Side-chain swaps in a minibinder against a PemK-like, MazF-like toxin

A protein surface that mixes hydrophobic and charged groups poses a double problem: a binder must shield the former from water without leaving the latter buried and unpaired. Such a site, formed mostly by helices, was addressed here on the PemK-like, MazF-like toxin of a Sphingobacteriaceae type II toxin-antitoxin system.

Target sequence: MSSLADSLGDEEHARFALDKLVIGTVIRTYVLDTHPPKEKRLIIVGESYDHISVVTVYINSKLNINVFPTKELQDLNPEFIQEGRSYLDHNSHVDCSSLHVLKKAFLAGIIGVSPDRNLGNVSEQDMKQIRSLIKSARTIKPSLKKRTDYSYKRNC

Starting minibinder, 66 residues: MSITDEEREIVEAMGEQLKEMKKEIRRRKRNGEDDEDSKALKRFYKQLVRFHANFVKGLIRRLAQQ

Here is the predicted structure of the unmutated complex.
């Protein structure tokens, strides 16, 4: 296959992906800040003030009680049932106890390489739950929480 | 036609991430970590390196047509 045609397609997909990296978008990518680093589904829940970065929460396949030993931490990891959530392939837990910052343009590049890594969007109802948990989380610095407060507005 | 700010940001952000991925790959090699997760990281890294090079090549080719 021509490398020129592939290159132009990837560029076009990356540019279009920038418009789709909004609050609520679910992306599957390799992340390096877990131990060990691995593929994760992540949800965009906020944006940096300069609009260069997004703030995300990670989705885990199971709730590891050795990592989340207290009820407080476990309550920050609500279970999301796969049925009705097209971005999941099994029941999962959304870790609202930690926020992870990634460059917006990097995620656009990931989607440019693999458009199927954009898994769709979280419902408004689920986003309200996630945002409420982030707001209440004692494990997240207040300055980072502020980047999730202003962004998700629909039908106001 | 010039390179847009968005295109420049993609090139720079991908380059920064590739540096961090390479550091992690080197760390795993130094520690003898060559499990399936480490192999998957290397494959993903190579895929992204190819994308980054092709993206830059496409931008250079477009500028040469101006």
């Amino acid at each position: 296959m021509s490398s020129l045609a592939d290159s132009l397609g990837d560029e076009e997909h990356a540019r279009f992906a920038l418009d789709k990296l909004v609050i609520g978008t679910v992306i599957r990518t390799y992340v390096l800040d877990t131990h060990p680093p691995k593929e994760k589904r992540l949800i965009i829940v906020g944006e940096s003030y300069d609009h260069i970065s997004v703030v995300t929460v990670y989705i885990n396949s199971k709730l590891n009680i050795n990592v989340f030993p207290t009820k407080e931490l476990q309550d920050l990891n609500p279970e999301f049932i796969q049925e009705g959530r097209s971005y999941l392939d099994h029941n999962s837990h959304v870790d609202c106890s930690s926020l992870h910052v990634l460059k917006k343009a990097f995620l656009a590049g990931i989607i440019g390489v693999s458009p199927d890594r954009n898994l769709g969007n979280v419902s408004e109802q689920d986003m309200k739950q996630i945002r409420s948990l982030i707001k209440s989380a004692r494990t997240i610095k207040p300055s980072l929480k502020k980047r999730t407060d202003y962004s998700y507005k629909r039908n106001c | 036609m010039s390179i847009t700010d968005e295109e420049r940001e993609i090139v720079e952000a991908m380059g920064e991430q590739l540096k961090e991925m390479k550091k992690e790959i080197r760390r795993r090699k130094r520690n003898g970590e060559d499990d399936e997760d480490s192999k998957a990281l290397k494959r993903f890294y190579k895929q992204l390196v190819r994308f980054h090079a092709n993206f830059v090549k496409g931008l250079i080719r477009r500028l040469a047509q101006q």

All structures and binding effects were computed, not measured. Each trial applied one or two swaps to the best design so far, and swapped residues always belong to the binder.

Trial 1. Gln17→Asn shortened an amide side chain in helix 1, whose contacts were unknown because the starting design could not be docked reliably. Following the swap, the target was predicted to be bound less well. Placement remained uncertain, leaving no structural explanation.

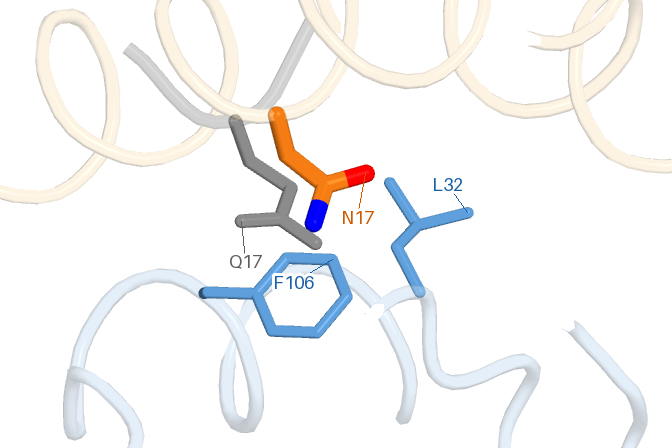
Gln17→Asn near target Leu32 and Phe106, with the old side chain gray, the new one orange and target residues blue. In every panel, a dashed line is a polar contact in that particular model; only those that persist from model to model count as bonds in the text.

Trial 2. Met14→Gln/Arg61→Lys made a helix 1 position polar and exchanged basic residues in helix 2, neither with assignable contacts. Computed affinity sank below that of the start. Without a dependable pose, neither swap could be singled out.

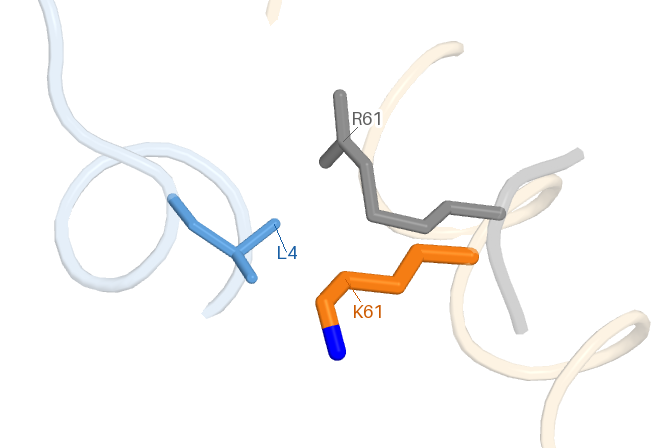
Arg61→Lys near target Leu4.

Trial 3. Met21→Arg put a charge in place of a hydrophobic helix 1 residue with no established partner. Predicted affinity turned out lower, and the binding mode stayed unresolved.

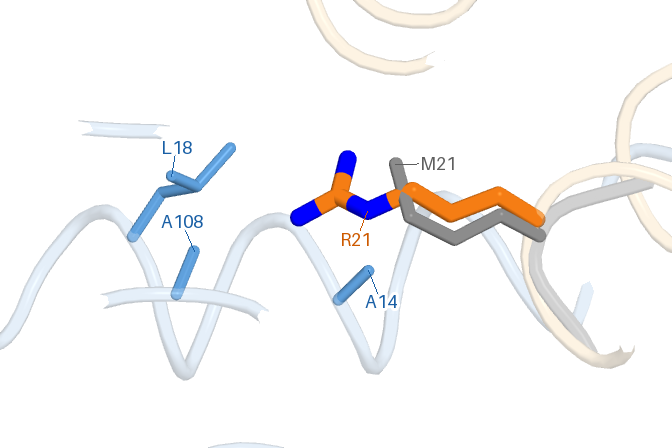
Met21→Arg with target Ala14, Leu18 and Ala108, the old binder laid onto the new pose.

Trial 4. Glu16→Asp shortened an acidic helix 1 residue, also of unknown contacts. In the model, this left binding about unchanged. No reliable pose emerged, and the starting design was retained.

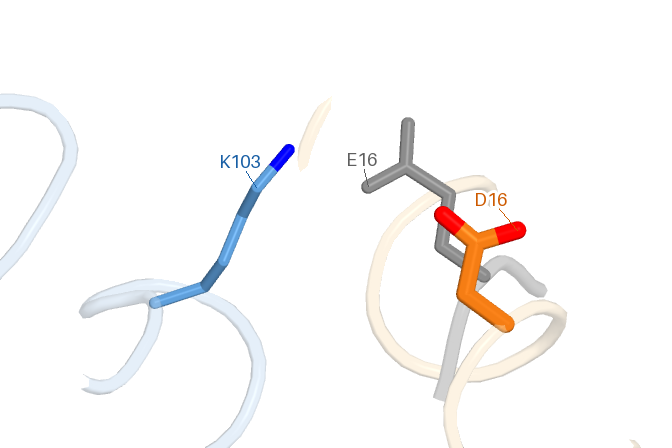
Glu16→Asp near target Lys103.

Trial 5. Gln17→Phe replaced the unplaced helix 1 amide with an aromatic ring. By the model's reckoning, the variant was a far stronger binder, and it was carried forward. A defined pose appeared, with Phe17 against target Tyr30, Leu32 and Phe106. This hydrophobic cluster probably offered the ring a burial site that suited neither glutamine nor asparagine.

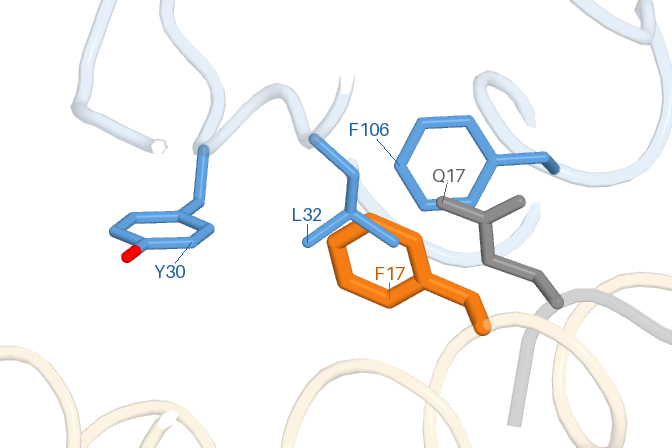
Gln17→Phe with target Tyr30, Leu32 and Phe106.

Trial 6. Ser2→Pro altered an N-terminal loop residue that had no lasting target contact. The variant was predicted to bind about as strongly as the best design so far and was not kept. Proline likewise found no steady partner, consistent with a position outside the interface.

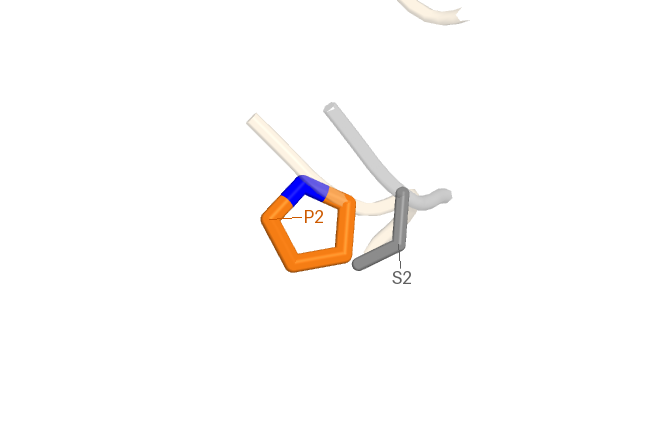
Ser2→Pro, with no target residue close enough to draw.

Trial 7. Ala13→Asn enlarged a helix 1 residue nestled against target Lys103, Ala105 and Phe106. Following the swap, the target was predicted to be bound far less well. The pose became uncertain, suggesting that this space could not accommodate a larger, polar group.

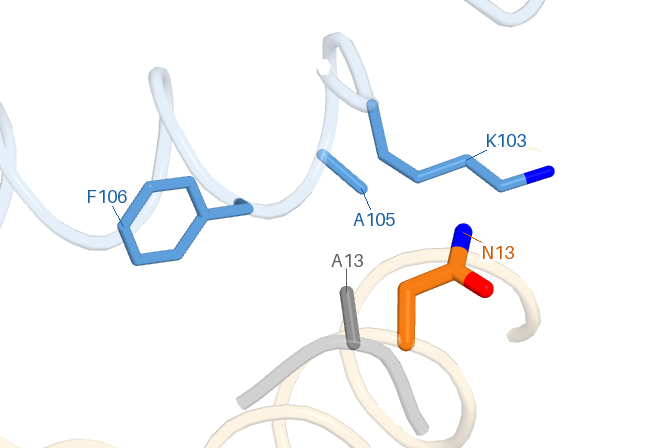
Ala13→Asn with target Lys103, Ala105 and Phe106.

Trial 8. Phe55→Tyr added a hydroxyl to a helix 2 ring resting on target Glu11. Computed affinity fell below that of the best design so far. Tyrosine kept that contact, but the salt bridge from binder Glu7 to target Arg15 disappeared, as did packing of binder Ala13 against target Ala105. A new bridge from binder Glu9 to target Lys103 apparently did not compensate.

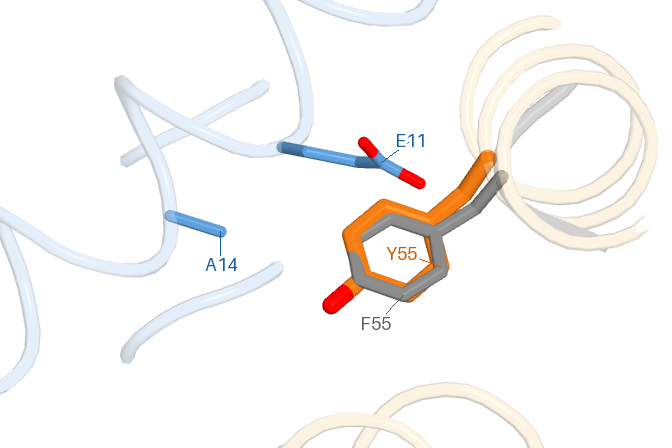
Phe55→Tyr with target Glu11 and Ala14.

Trial 9. Gln47→Ile replaced a helix 2 amide that only grazed target Val113 and Ser114. Predicted affinity turned out far lower. Isoleucine brushed Val113 alone; lost hydrogen-bonding capacity may have mattered, but such faint contacts did not explain so large an effect.

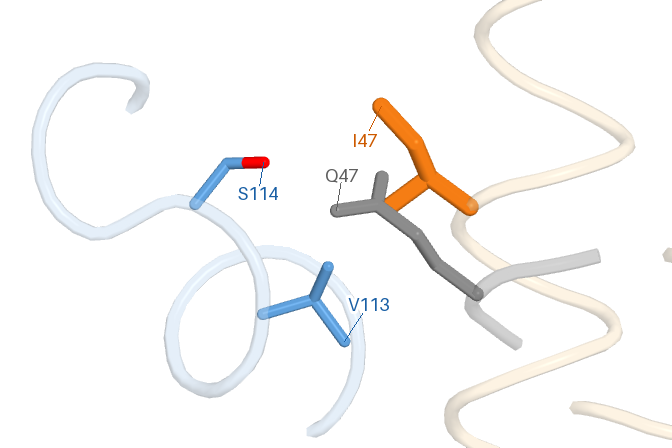
Gln47→Ile with target Val113 and Ser114.

Trial 10. Phe44→Asp substituted a carboxylate for a helix 2 ring lying against target Tyr30, Ile110 and Arg117. In the model, this left the design far worse at binding, with no trustworthy pose. Aspartate presumably sacrificed hydrophobic packing and was costly to desolvate, despite the nearby arginine.

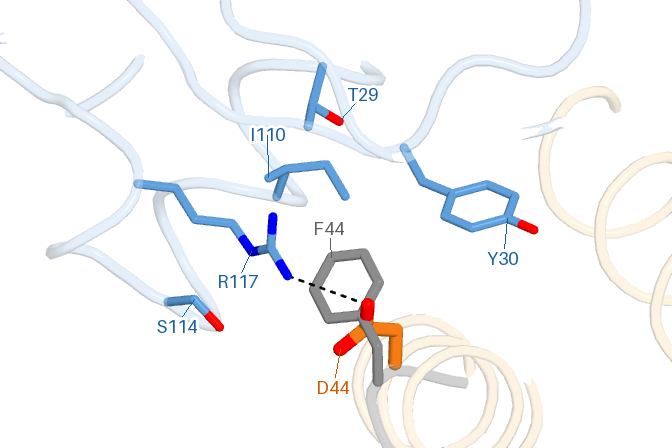
Phe44→Asp with target Tyr30, Ile110 and Arg117.

Trial 11. Glu24→Tyr/Leu41→Ile changed a helix 1 residue touching target Pro37 and a helix 2 residue touching target Tyr30. The model rated the variant a far weaker binder and could no longer place it reliably. Tyrosine's bulk or isoleucine's branching might have disturbed the fit, but the two were not separated.

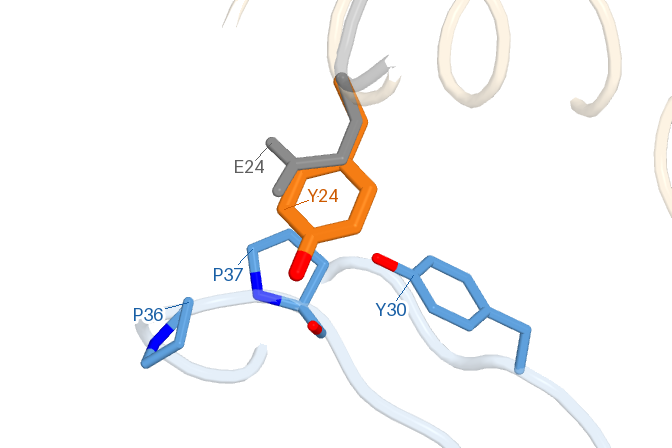
Glu24→Tyr with target Tyr30, Pro36 and Pro37, the variant laid onto the earlier design's pose.

Trial 12. Phe51→Met put a flexible chain in place of a helix 2 ring contacting target Asp10, Ala14, Gly109 and Val113. The variant was predicted to bind far less strongly. Its docking became uncertain, so methionine's contacts could not be assigned.

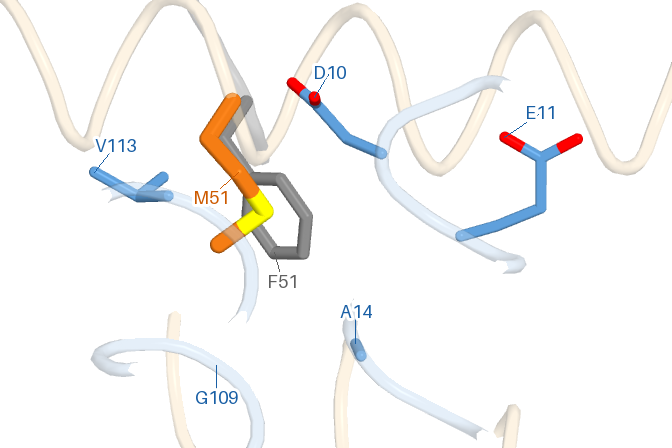
Phe51→Met with target Asp10, Ala14, Gly109 and Val113.

Trial 13. Phe51→Lys replaced the same ring with a cationic chain. Following this swap, the target was predicted to be bound about as well as by the best design so far, which was retained. Lysine packed only against target Val113, while binder Ile10 reached target Ala14. Attraction to nearby target Asp10 and Glu11 might have offset the lost ring as neutral methionine could not, although no salt bridge appeared.

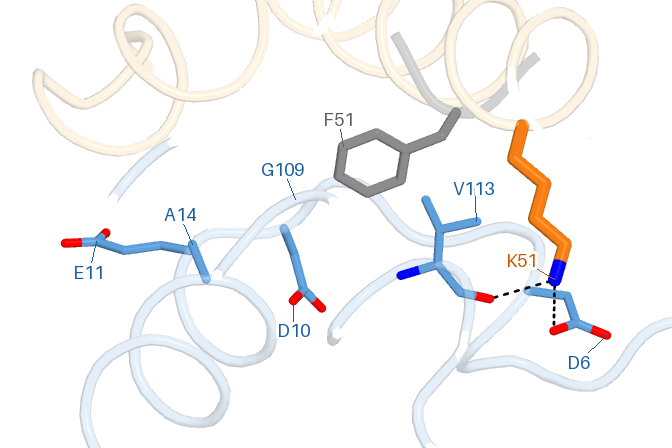
Phe51→Lys with target Asp6, Asp10, Glu11 and Val113.

Trial 14. Phe55→Pro/Arg61→Met removed from helix 2 the ring on target Glu11 and an arginine skimming target Leu4 and Ser7. Computed affinity dropped. Neither new residue held a target contact, the pose shifted, and binder Phe51 left target Asp10 and Ala14. Proline may have distorted the helix, though its effect was not isolated.

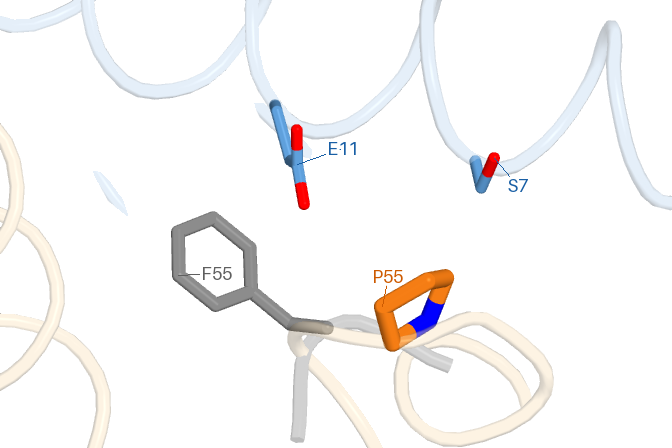
Phe55→Pro with target Ser7 and Glu11, the old binder laid onto the new pose.

Trial 15. Glu7→Arg/Phe17→Ile changed two helix 1 residues, one salt-bridged to target Arg15, the other seated on target Tyr30, Leu32 and Phe106. Predicted affinity turned out lower. Arg7 paired with target Glu11 but lay near the like charge of Arg15, and Ile17 did not reach Tyr30. Repulsion, reduced packing or both could have been responsible.

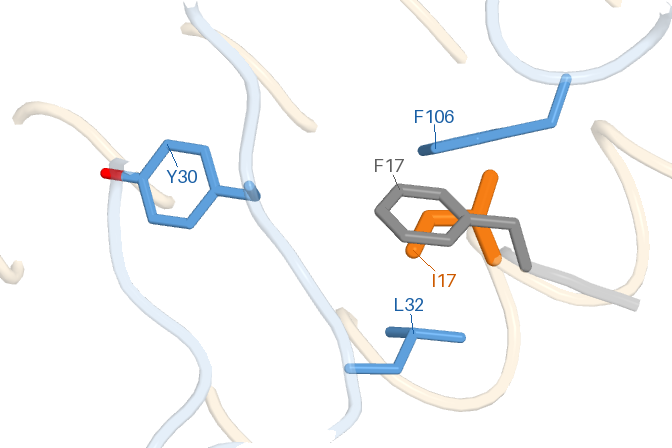
Phe17→Ile with target Tyr30, Leu32 and Phe106.

Trial 16. Glu6→Asp/Met14→Leu conservatively altered helix 1 residues touching target Leu18 and Gly109, respectively. In the model, the pair left the design better at binding, and both swaps were kept. Those contacts persisted, and binder Ile10 gained target Ala14 and Ala108, while binder Phe51 lost target Ala14 and Gly109. Helix 1 perhaps settled more closely, but neither swap alone could be credited.

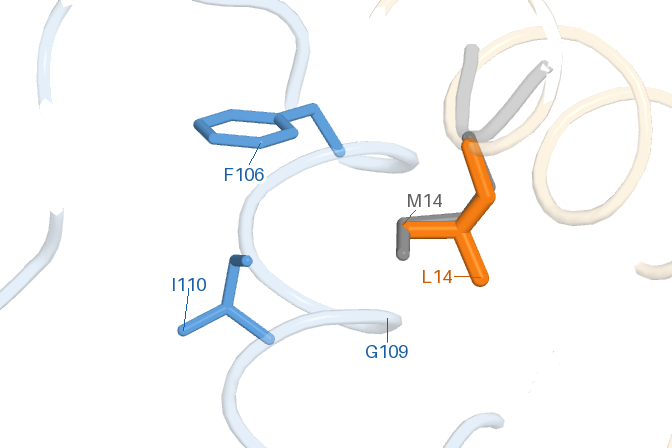
Met14→Leu with target Phe106, Gly109 and Ile110.

Trial 17. Arg28→Met replaced a helix 1 residue hydrogen-bonded to the backbone of target Pro37. By the model's reckoning, this was a stronger binder, and it became the best design so far. Methionine had no steady target partner, but binder Glu24 gained a hydrogen bond to target His35, and binder Leu41 met Pro37. Removing arginine possibly let these neighbors engage the target loop better.

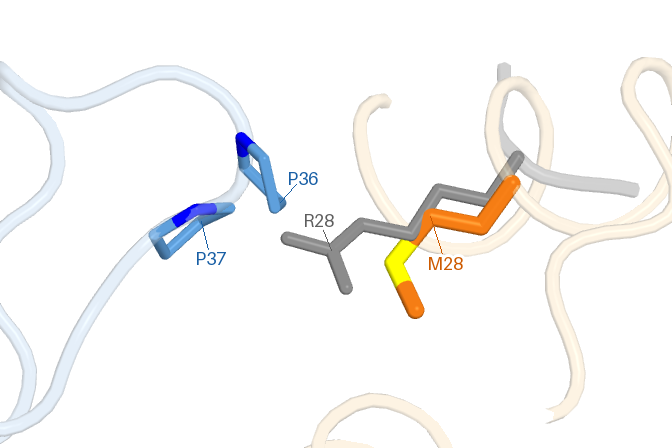
Arg28→Met with target Pro36 and Pro37.

Trial 18. Leu48→Ser put a small polar residue where helix 2 leaned on target Val113. The variant was predicted to bind more strongly and was adopted. Serine still touched Val113, which gained packing from binder Phe44, and binder Gln47 moved its hydrogen bond from target Ser114 to the Val113 backbone. Binder Met21 also reached target Pro37. The smaller side chain plausibly allowed a closer approach.

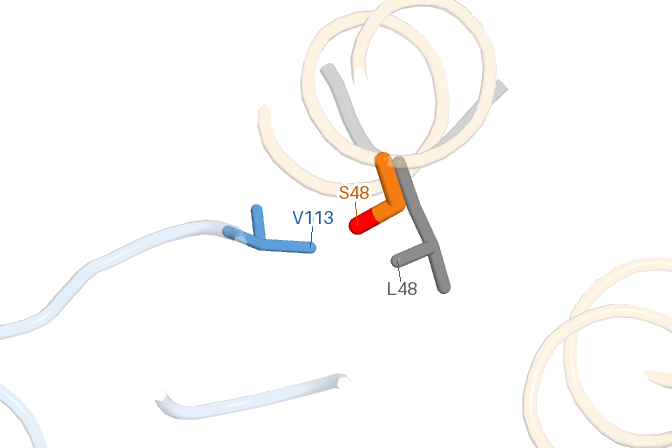
Leu48→Ser with target Val113.

The best design overall carried Glu6→Asp/Met14→Leu/Gln17→Phe/Arg28→Met/Leu48→Ser and was predicted to bind far better than the start, through a confidently modelled interface.

Final sequence: MSITDDEREIVEALGEFLKEMKKEIRRMKRNGEDDEDSKALKRFYKQSVRFHANFVKGLIRRLAQQ

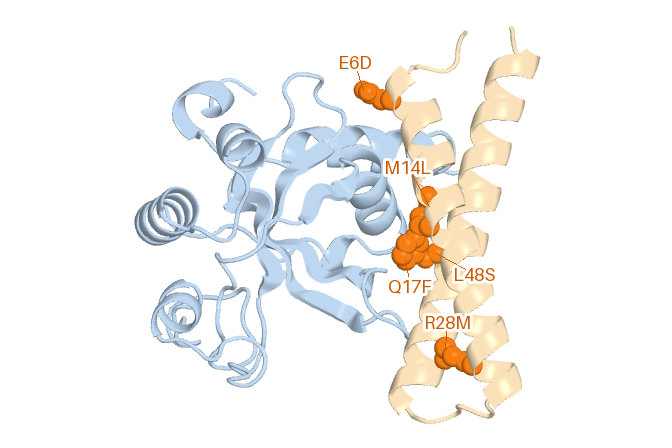
The final complex, with the target pale blue, the binder pale orange and side chains differing from the start as orange spheres.

Taken together, the predictions favored two aromatic anchors on the binder: Phe17 against target Tyr30, Leu32 and Phe106, and Phe44 against target Tyr30, Ile110, Val113 and Arg117. Around these, they favored small residues at binder positions 13 and 48, a hydrogen-bonding glutamine at 47, methionine over arginine at 28, and Asp6 with Leu14 as a pair. Binder Glu7 and Glu24 supplied polar partners for target Arg15 and His35, although neither was tested alone. Position 51 accepted phenylalanine or lysine, and 55 fared best as phenylalanine. The predictions argued against polar replacements for either anchor, asparagine at 13, isoleucine at 47, methionine at 51 and tyrosine at 55.